The target was an alpha-beta hydrolase superfamily lysophospholipase from Streptomyces, possibly a single domain of the enzyme. Its binding site comprised a largely hydrophobic strand, the loop after it and the helices on either side. All structures and outcomes here were computed, and none was measured in an assay.

Target sequence: MTSGTLTTHDGTRIAHRDHHPTGRPTTTFLLLHGLAGHQGEWGTLAAQLSADGHRVVTYDARGHGVSTRTPATTTREAHVQDAIALIADLDWPP

Starting minibinder, 75 residues: MSKLRAKLIPKQADETDEEMYARLNSAVSQRPGLPPLTSEVFYQAVDEAIRYIWDEPADPDGNPDKAIIFHEDLD

A model of the two together, with the target as the first chain:
């Protein structure tokens, strides 16, 4: 498991974790927490999926967890752009 | 030859982590029925997940739902 942050165009930092399995993954999961949550809620499930040879990516949504708590905007589009930018930064999809 | 697929899999109410894990394994096993991944399919899956999580009117008694999007690499 590796962790990091992605800084988006509005300066929002998105904290994320990337669980690489042993070998080449056949399935990749992106796990999104809900309202009032954080990516740590996925910890057990992410570990189980990774042990089965899947890649698992989790992140704290803007305004949550270790990500920027007071982002400039919290629109649906900003949330979508975060997820897409994160996946592009993690070389997924190709 | 890789084939890339994506599907939104929302967590169900009252579902334990163990139950969700079993559903994810079943979904992976059924992947011949999933559409091929394109930029549009991927974007729609992400957009749908965000709408499901953040656009739903608050249920005063509900718990936050969690969504999963996955991307398969088939040989």
């Amino acid at each position: 498991m590796t962790s990091g942050t992605l800084t988006t165009h509005d300066g929002t930092r998105i904290a994320h974790r990337d669980h690489h399995p042993t070998g080449r993954p056949t399935t990749t999961f992106l796990l999104l927490h809900g309202l009032a949550g954080h990516q740590g809620e996925w910890g057990t499930l992410a570990a189980q999926l990774s042990a089965d040879g899947h890649r698992v990516v989790t992140y704290d949504a803007r305004g949550h967890g270790v990500s920027t708590r007071t982002p400039a905007t919290t629109t649906r589009e900003a949330h979508v752009q975060d997820a897409i930018a994160l996946i592009a930064d993690l070389d997924w999809p190709p | 030859m890789s084939k890339l697929r994506a599907k939104l899999i929302p967590k169900q109410a009252d579902e334990t982590d163990e139950e969700m894990y079993a559903r994810l394994n079943s979904a992976v096993s059924q992947r011949p029925g999933l559409p091929p991944l394109t930029s549009e399919v991927f974007y729609q899956a992400v957009d749908e997940a965000i709408r499901y999580i953040w656009d739903e009117p608050a249920d005063p008694d509900g718990n936050p739902d969690k969504a999963i999007i996955f991307h398969e690499d088939l040989d």

At the outset, the binder's first helix laid Met20, Tyr21, Leu24 and Val28 across a target patch formed by Phe29, Trp42, Leu45 and Leu49. Its second helix ran along the target's Arg76, His79, Val80, Ile84 and Ile87. Each mutant was compared with the parent sequence, the best design up to that point. Mutations always refer to the binder.

The model indicated that N25G + V28F left the interface intact, and the parent sequence was retained. The larger Phe28 reached target Thr27 as well as Phe29, while Gly25 gave up only glancing contacts with Asp52 and His54. The added coverage brought no net benefit.

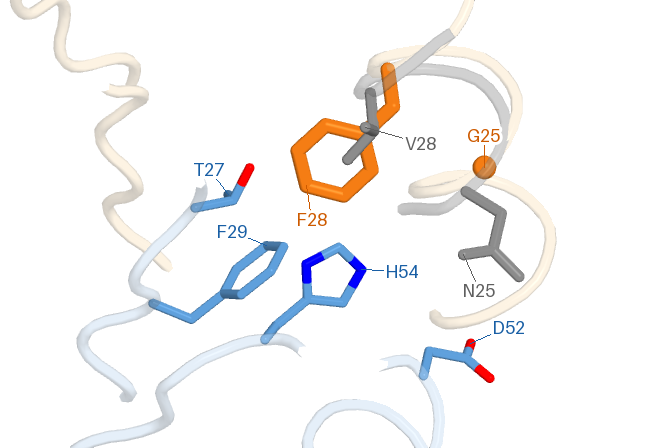
N25G and V28F near target Thr27, Phe29, Asp52 and His54, with old side chains in gray, new ones in orange and target residues in blue. Throughout, dashed lines are the polar contacts of just the one model drawn; some don't hold up in repeat predictions, and the text doesn't count them.

In silico, the affinity of Y43F + E72H was on par with that of the parent sequence, which was kept. Phe43 covered target Val80 and Ile84 as tyrosine had, suggesting that the hydroxyl mattered little. His72 formed a hydrogen bond to target Thr27, which glutamate had only brushed.

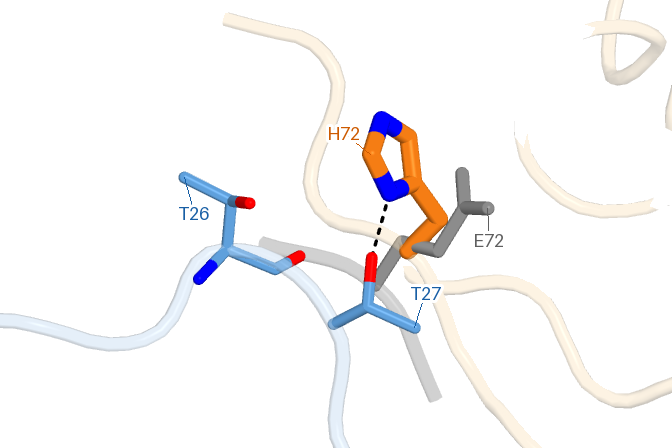
E72H beside target Thr26 and Thr27.

After Y21R + W54F, the binder was predicted to hold the target more tightly, and both mutations were carried forward. Arg21 left the target's Leu45 and Leu49 but replaced tyrosine's hydrogen bond to Asp52 with a salt bridge. Binder Asn25 also began hydrogen bonding to target Asp52 and His54. Phe54 kept only target His79 from tryptophan's broad footprint, so the polar gains were a plausible explanation, although neither mutation was tested alone.

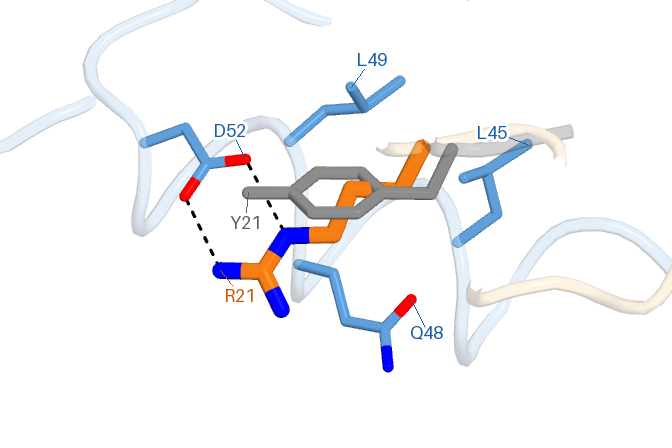
Y21R among target Leu45, Gln48, Leu49 and Asp52.

A67V + I69R left the modelled hold as it was and was not adopted. In the binder's second strand, loose contacts became firmer: Val67 met target Phe29 and Leu31, and Arg69 lay against Thr27 and Phe29. Binder Leu4, however, lost target Pro93.

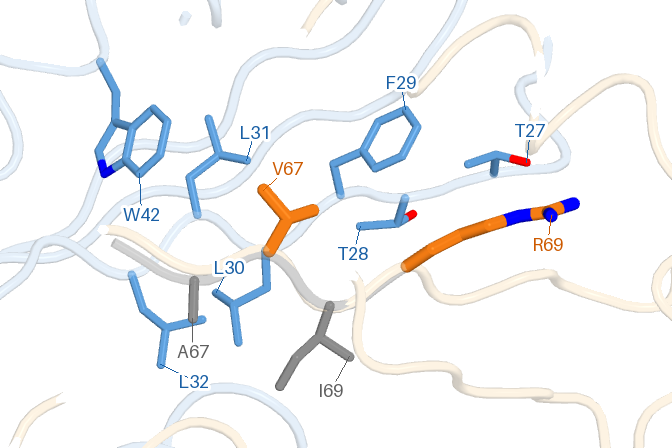
A67V and I69R along target residues Thr27 to Leu32.

Predicted affinity was also unaltered for R51W + I69L, so the parent sequence stood. Trp51 still leaned on target Arg76, without the like-charge repulsion of arginine. Leu69 touched target Thr27 and Phe29 just as Arg69 had, suggesting that this position tolerated quite different side chains.

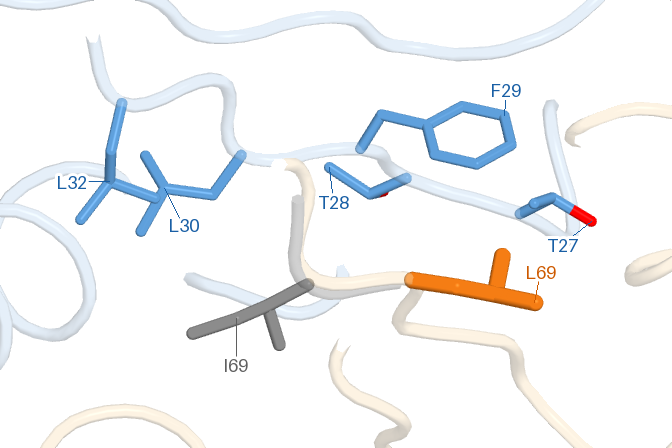
I69L near target Thr27, Thr28 and Phe29.

According to the model, K66A + E72R strengthened the interface, and this mutant became the parent sequence. Lys66 had merely grazed the target, whereas Ala66 formed a backbone hydrogen bond with its Leu32. Arg72 made another with target Thr26 and rested against Pro93, despite approaching the positive Arg24. Together they probably secured both ends of the pairing between binder and target strands.

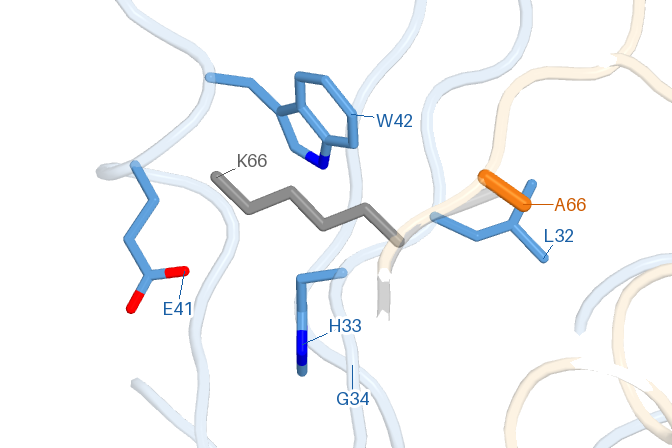
K66A near target Leu32, His33, Gly34 and Trp42.

The computed affinity of N63V + I68K declined, and the mutant was discarded. Lys68 preserved the backbone hydrogen bond to target Leu30 but lost isoleucine's side-chain packing with Leu30 and Leu32. Val63 shifted its loop contact from target Leu35 to Gly34. A charged side chain facing two leucines was the likelier liability.

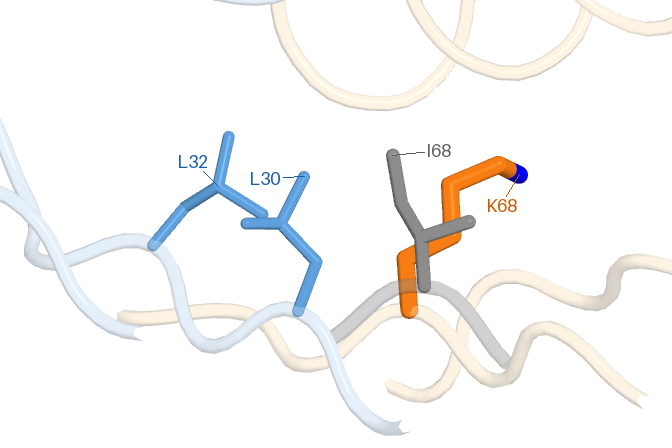
I68K opposite target Leu30 and Leu32.

With M1L + R51L, the binder was predicted to hold on more loosely, and the parent sequence was kept. Leu1 found target Ile84 and Ile87, where methionine had made no lasting contact, and Leu51 lost Arg76. The whole binder adopted a different pose, so these local changes could not be read in isolation.

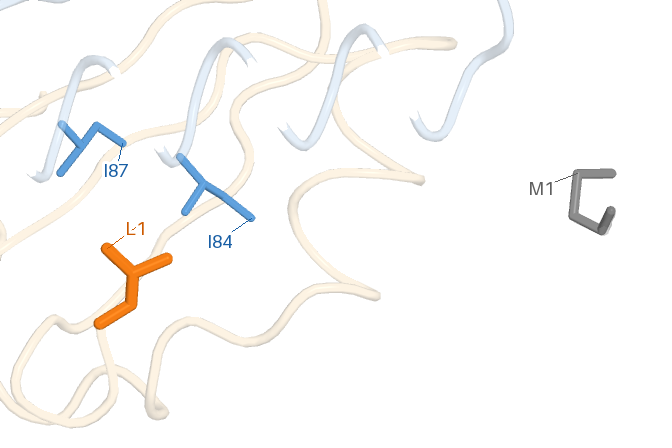
M1L near target Ile84 and Ile87, with the old binder laid onto the new pose.

F42Y + D65N left the predicted grip unchanged and was set aside. Tyr42 kept target Ile87 but not Ile84. Asn65 removed a negative charge near target Glu41, yet lost aspartate's hydrogen bond to the Gly34 backbone and its packing with His33 and Trp42. Gains and losses may have cancelled.

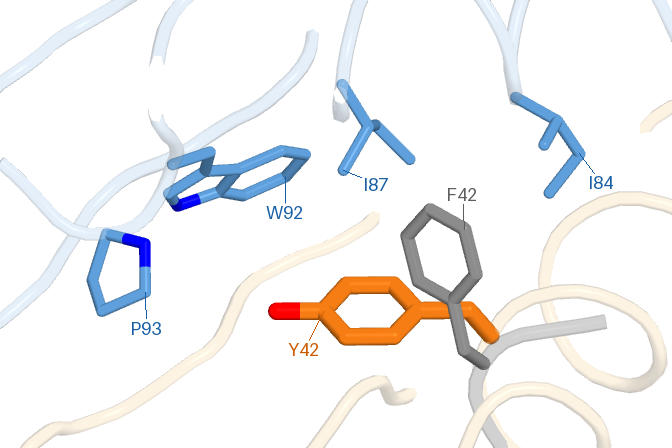
F42Y near target Ile84, Ile87, Trp92 and Pro93.

Predicted affinity was severely compromised by K11Q + N25S, which was rejected. Lys11 had only skimmed target Trp42, and Gln11 made no stable contact. The short Ser25 lost asparagine's hydrogen bonds to target Asp52 and His54, while binder Asp17 and Met20 slipped off Leu45. The first helix thus appeared less well seated, although the mutations' shares were unresolved.

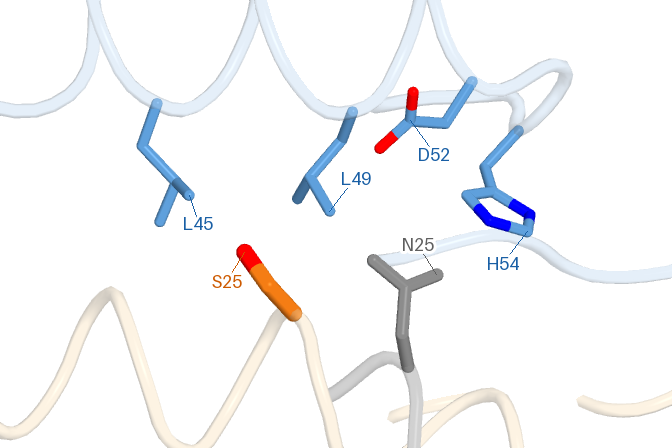
N25S near target Leu49, Asp52 and His54.

The model found that V46L + F70L + L74P strengthened the interface, and all three entered the parent sequence. The longer Leu46 added target Ala83 to Val80 and Ile84. Leu70 retained the backbone bond to target Thr28 and the contacts with Ile87 and Trp92, and now also nestled against Thr28. Pro74 relinquished target Thr26. A closer hydrophobic fit may have outweighed that loss.

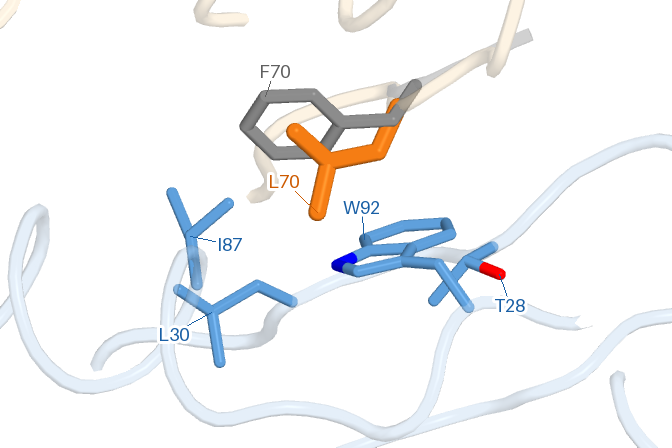
F70L among target Thr28, Leu30, Ile87 and Trp92.

In silico, the affinity of R21K + A66G fell far below that of the parent sequence, which remained in place. Lys21 still formed the salt bridge to target Asp52, and Gly66 kept the backbone bond to Leu32. Binder Arg72 lost target Trp92, but the contacts hardly explained so large a drop. Glycine's flexibility may have destabilized the strand, or lysine may have substituted poorly for arginine's broader charged group.

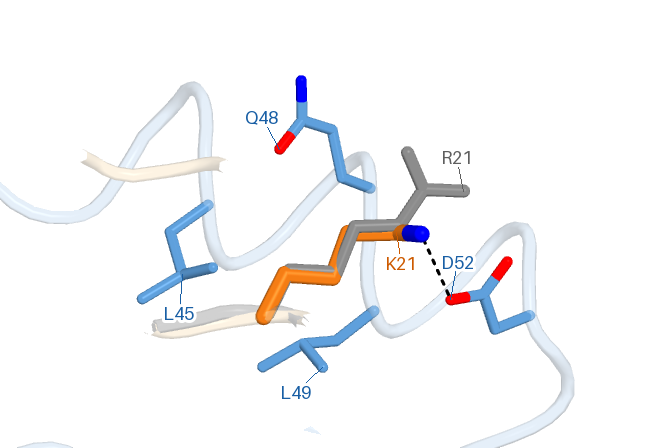
R21K near target Gln48 and Asp52.

After Y43R + I53L, the binder was expected to hold the target more tightly, and both mutations were kept. Arg43 touched target Ile84 but gave up tyrosine's contact with Val80. Isoleucine at 53 had rested on target Gly34 and Leu35, whereas leucine reached Leu32 and Gly34 and formed a backbone hydrogen bond with Leu35. Better anchoring on this loop was a possible source of the gain.

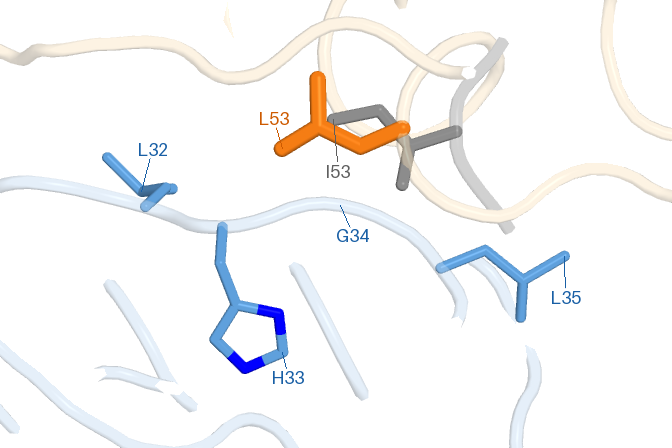
I53L beside target Leu32, His33, Gly34 and Leu35.

L24M + D55E left the computed hold as it was, and the parent sequence stayed. Both mutations were conservative. Met24 covered target Phe29 and Leu49 as leucine had, and Glu55 preserved the salt bridge to Arg76 while lying closer against it.

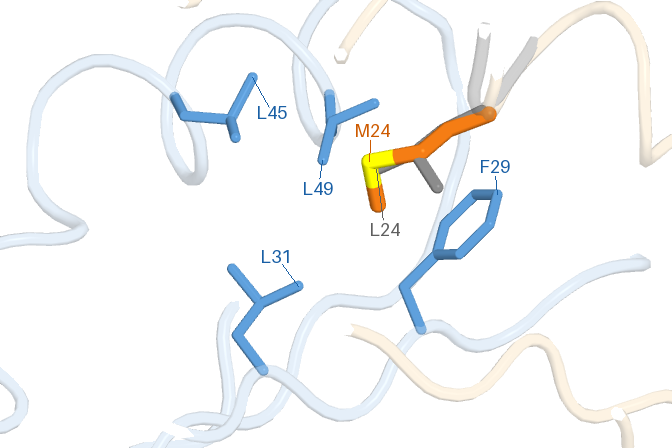
L24M near target Phe29, Leu31, Leu45 and Leu49.

Predicted affinity improved with N25K + D65G, which became the parent sequence. Lys25 exchanged asparagine's hydrogen bonds for packing against target Asp52, placing a positive side chain beside the acid. Gly65 shed aspartate's contacts and its repulsion with target Glu41, while neighboring binder Pro64 gained a backbone bond to Gly34. Since the earlier D65N mutant had also removed the charge without net gain, glycine's size or flexibility, or Lys25, may have mattered.

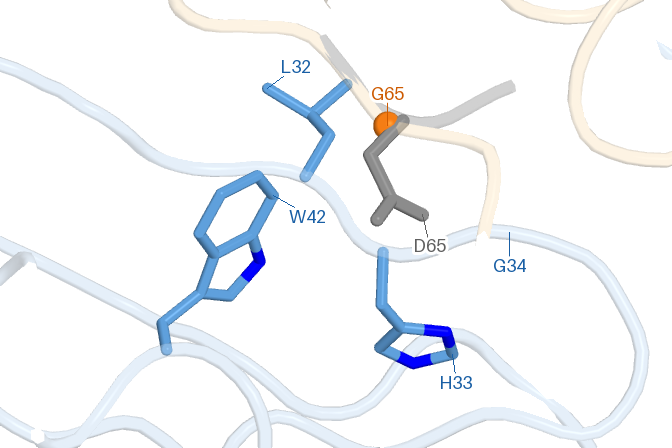
D65G near target Leu32, His33, Gly34 and Trp42.

The model indicated that L24M + V41T weakened the interface, and the pair was dropped. Met24 again kept target Phe29 and Leu49, and neither valine nor threonine at 41 engaged the target, so the contacts gave no explanation. L24M had been tolerated earlier, which pointed tentatively to an effect of Thr41 within the binder.

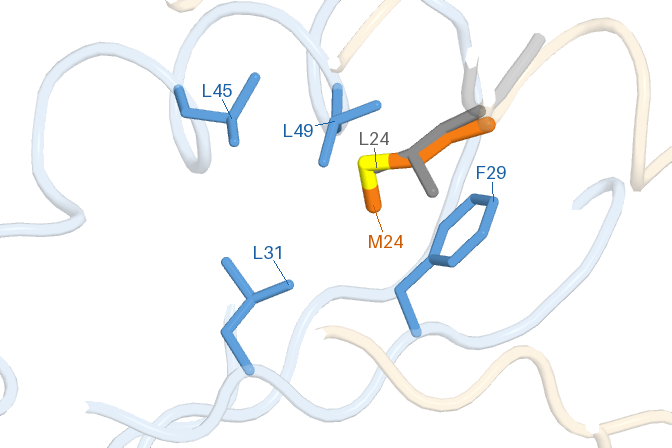
L24M facing target Phe29 and Leu49.

The computed affinity of Q30N + D55E matched that of the parent sequence, which was retained. Binder loop position 30 stayed clear of the target, and Glu55 reproduced aspartate's salt bridge and packing with Arg76. Either acid appeared to serve.

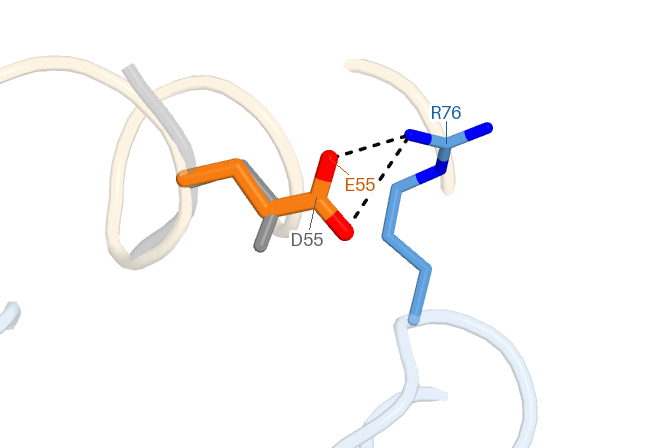
D55E beside target Arg76.

After M1G + D47S, the binder was predicted to hold on about as tightly, and neither mutation was adopted. Position 1 remained away from the target. Ser47 lost aspartate's salt bridge to target Arg76, suggesting that this bridge was dispensable, perhaps because binder Asp55 also engaged that arginine.

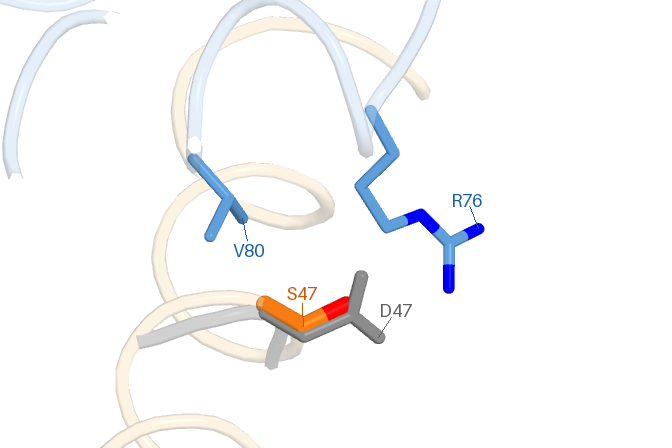
D47S near target Arg76 and Val80.

D47Y + I50L left the modelled hold looser and was rejected. Tyr47 traded the salt bridge for packing against target Arg76 and Val80, while Leu50 kept His79 and Val80 but lost Arg76. Binder Leu46, Leu53 and Pro64 also lost contacts with target Ile84, Leu32 and Gly34, respectively. Because the serine mutant had tolerated losing the bridge, tyrosine's bulk or leucine's shape more probably disturbed the helix.

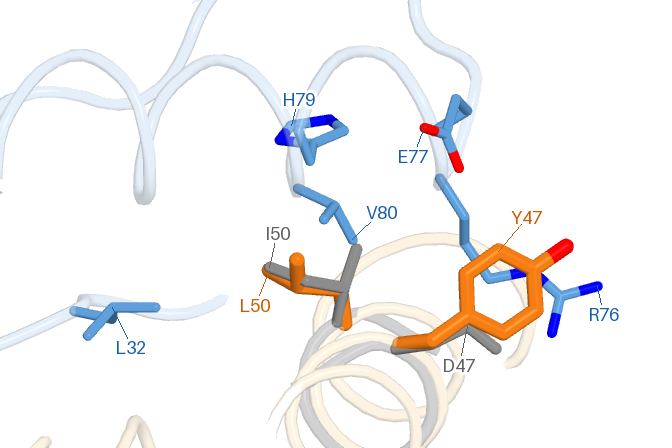
D47Y and I50L near target Arg76, His79 and Val80.

The best design overall was therefore the one reached with N25K + D65G, carrying Y21R + N25K + Y43R + V46L + I53L + W54F + D65G + K66A + F70L + E72R + L74P. Its predicted interface was confident and far better than that of the starting design.

Final sequence: MSKLRAKLIPKQADETDEEMRARLKSAVSQRPGLPPLTSEVFRQALDEAIRYLFDEPADPDGNPGAAIILHRDPD

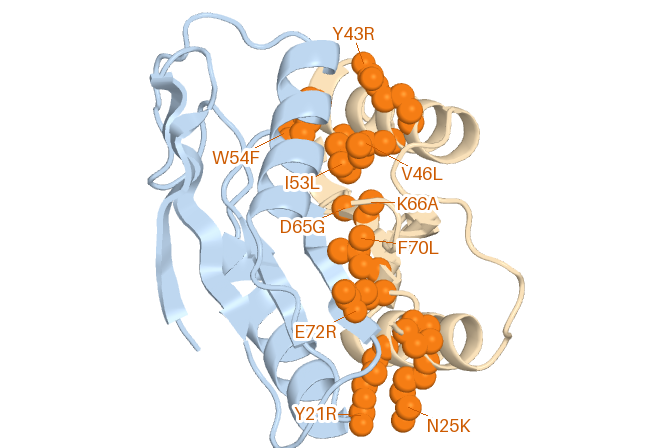
The final complex, with the target in pale blue, the binder in pale orange and side chains that differ from the start as orange spheres.

The predictions favored a binder strand paired with the target's own, with backbone bonds from binder Ala66, Ile68 and Leu70 to target Leu32, Leu30 and Thr28. Hydrophobic side chains suited binder positions 68 and 70, while the strand's ends did well with Gly65 and Ala66 on one side and Arg72 on the other.

In the first helix, they favored hydrophobic residues at 20, 24 and 28 over the target's Phe29, Trp42, Leu45 and Leu49, with Arg21 and Lys25 beside Asp52. In the second, Leu46 and Ile50 covered the target helix around Val80, and an acid at 55 paired with Arg76. Leu53 and Phe54 engaged the loop around target Gly34, with Phe54 ultimately recovering the footprint of the original tryptophan.

The predictions disfavored mutants with lysine at 68, serine at 25, threonine at 41, Lys21 with Gly66, Tyr47 with Leu50, or Leu1 with Leu51, although each was seen only in combination. Extra contacts at binder positions 28, 67 and 69 brought no predicted gain.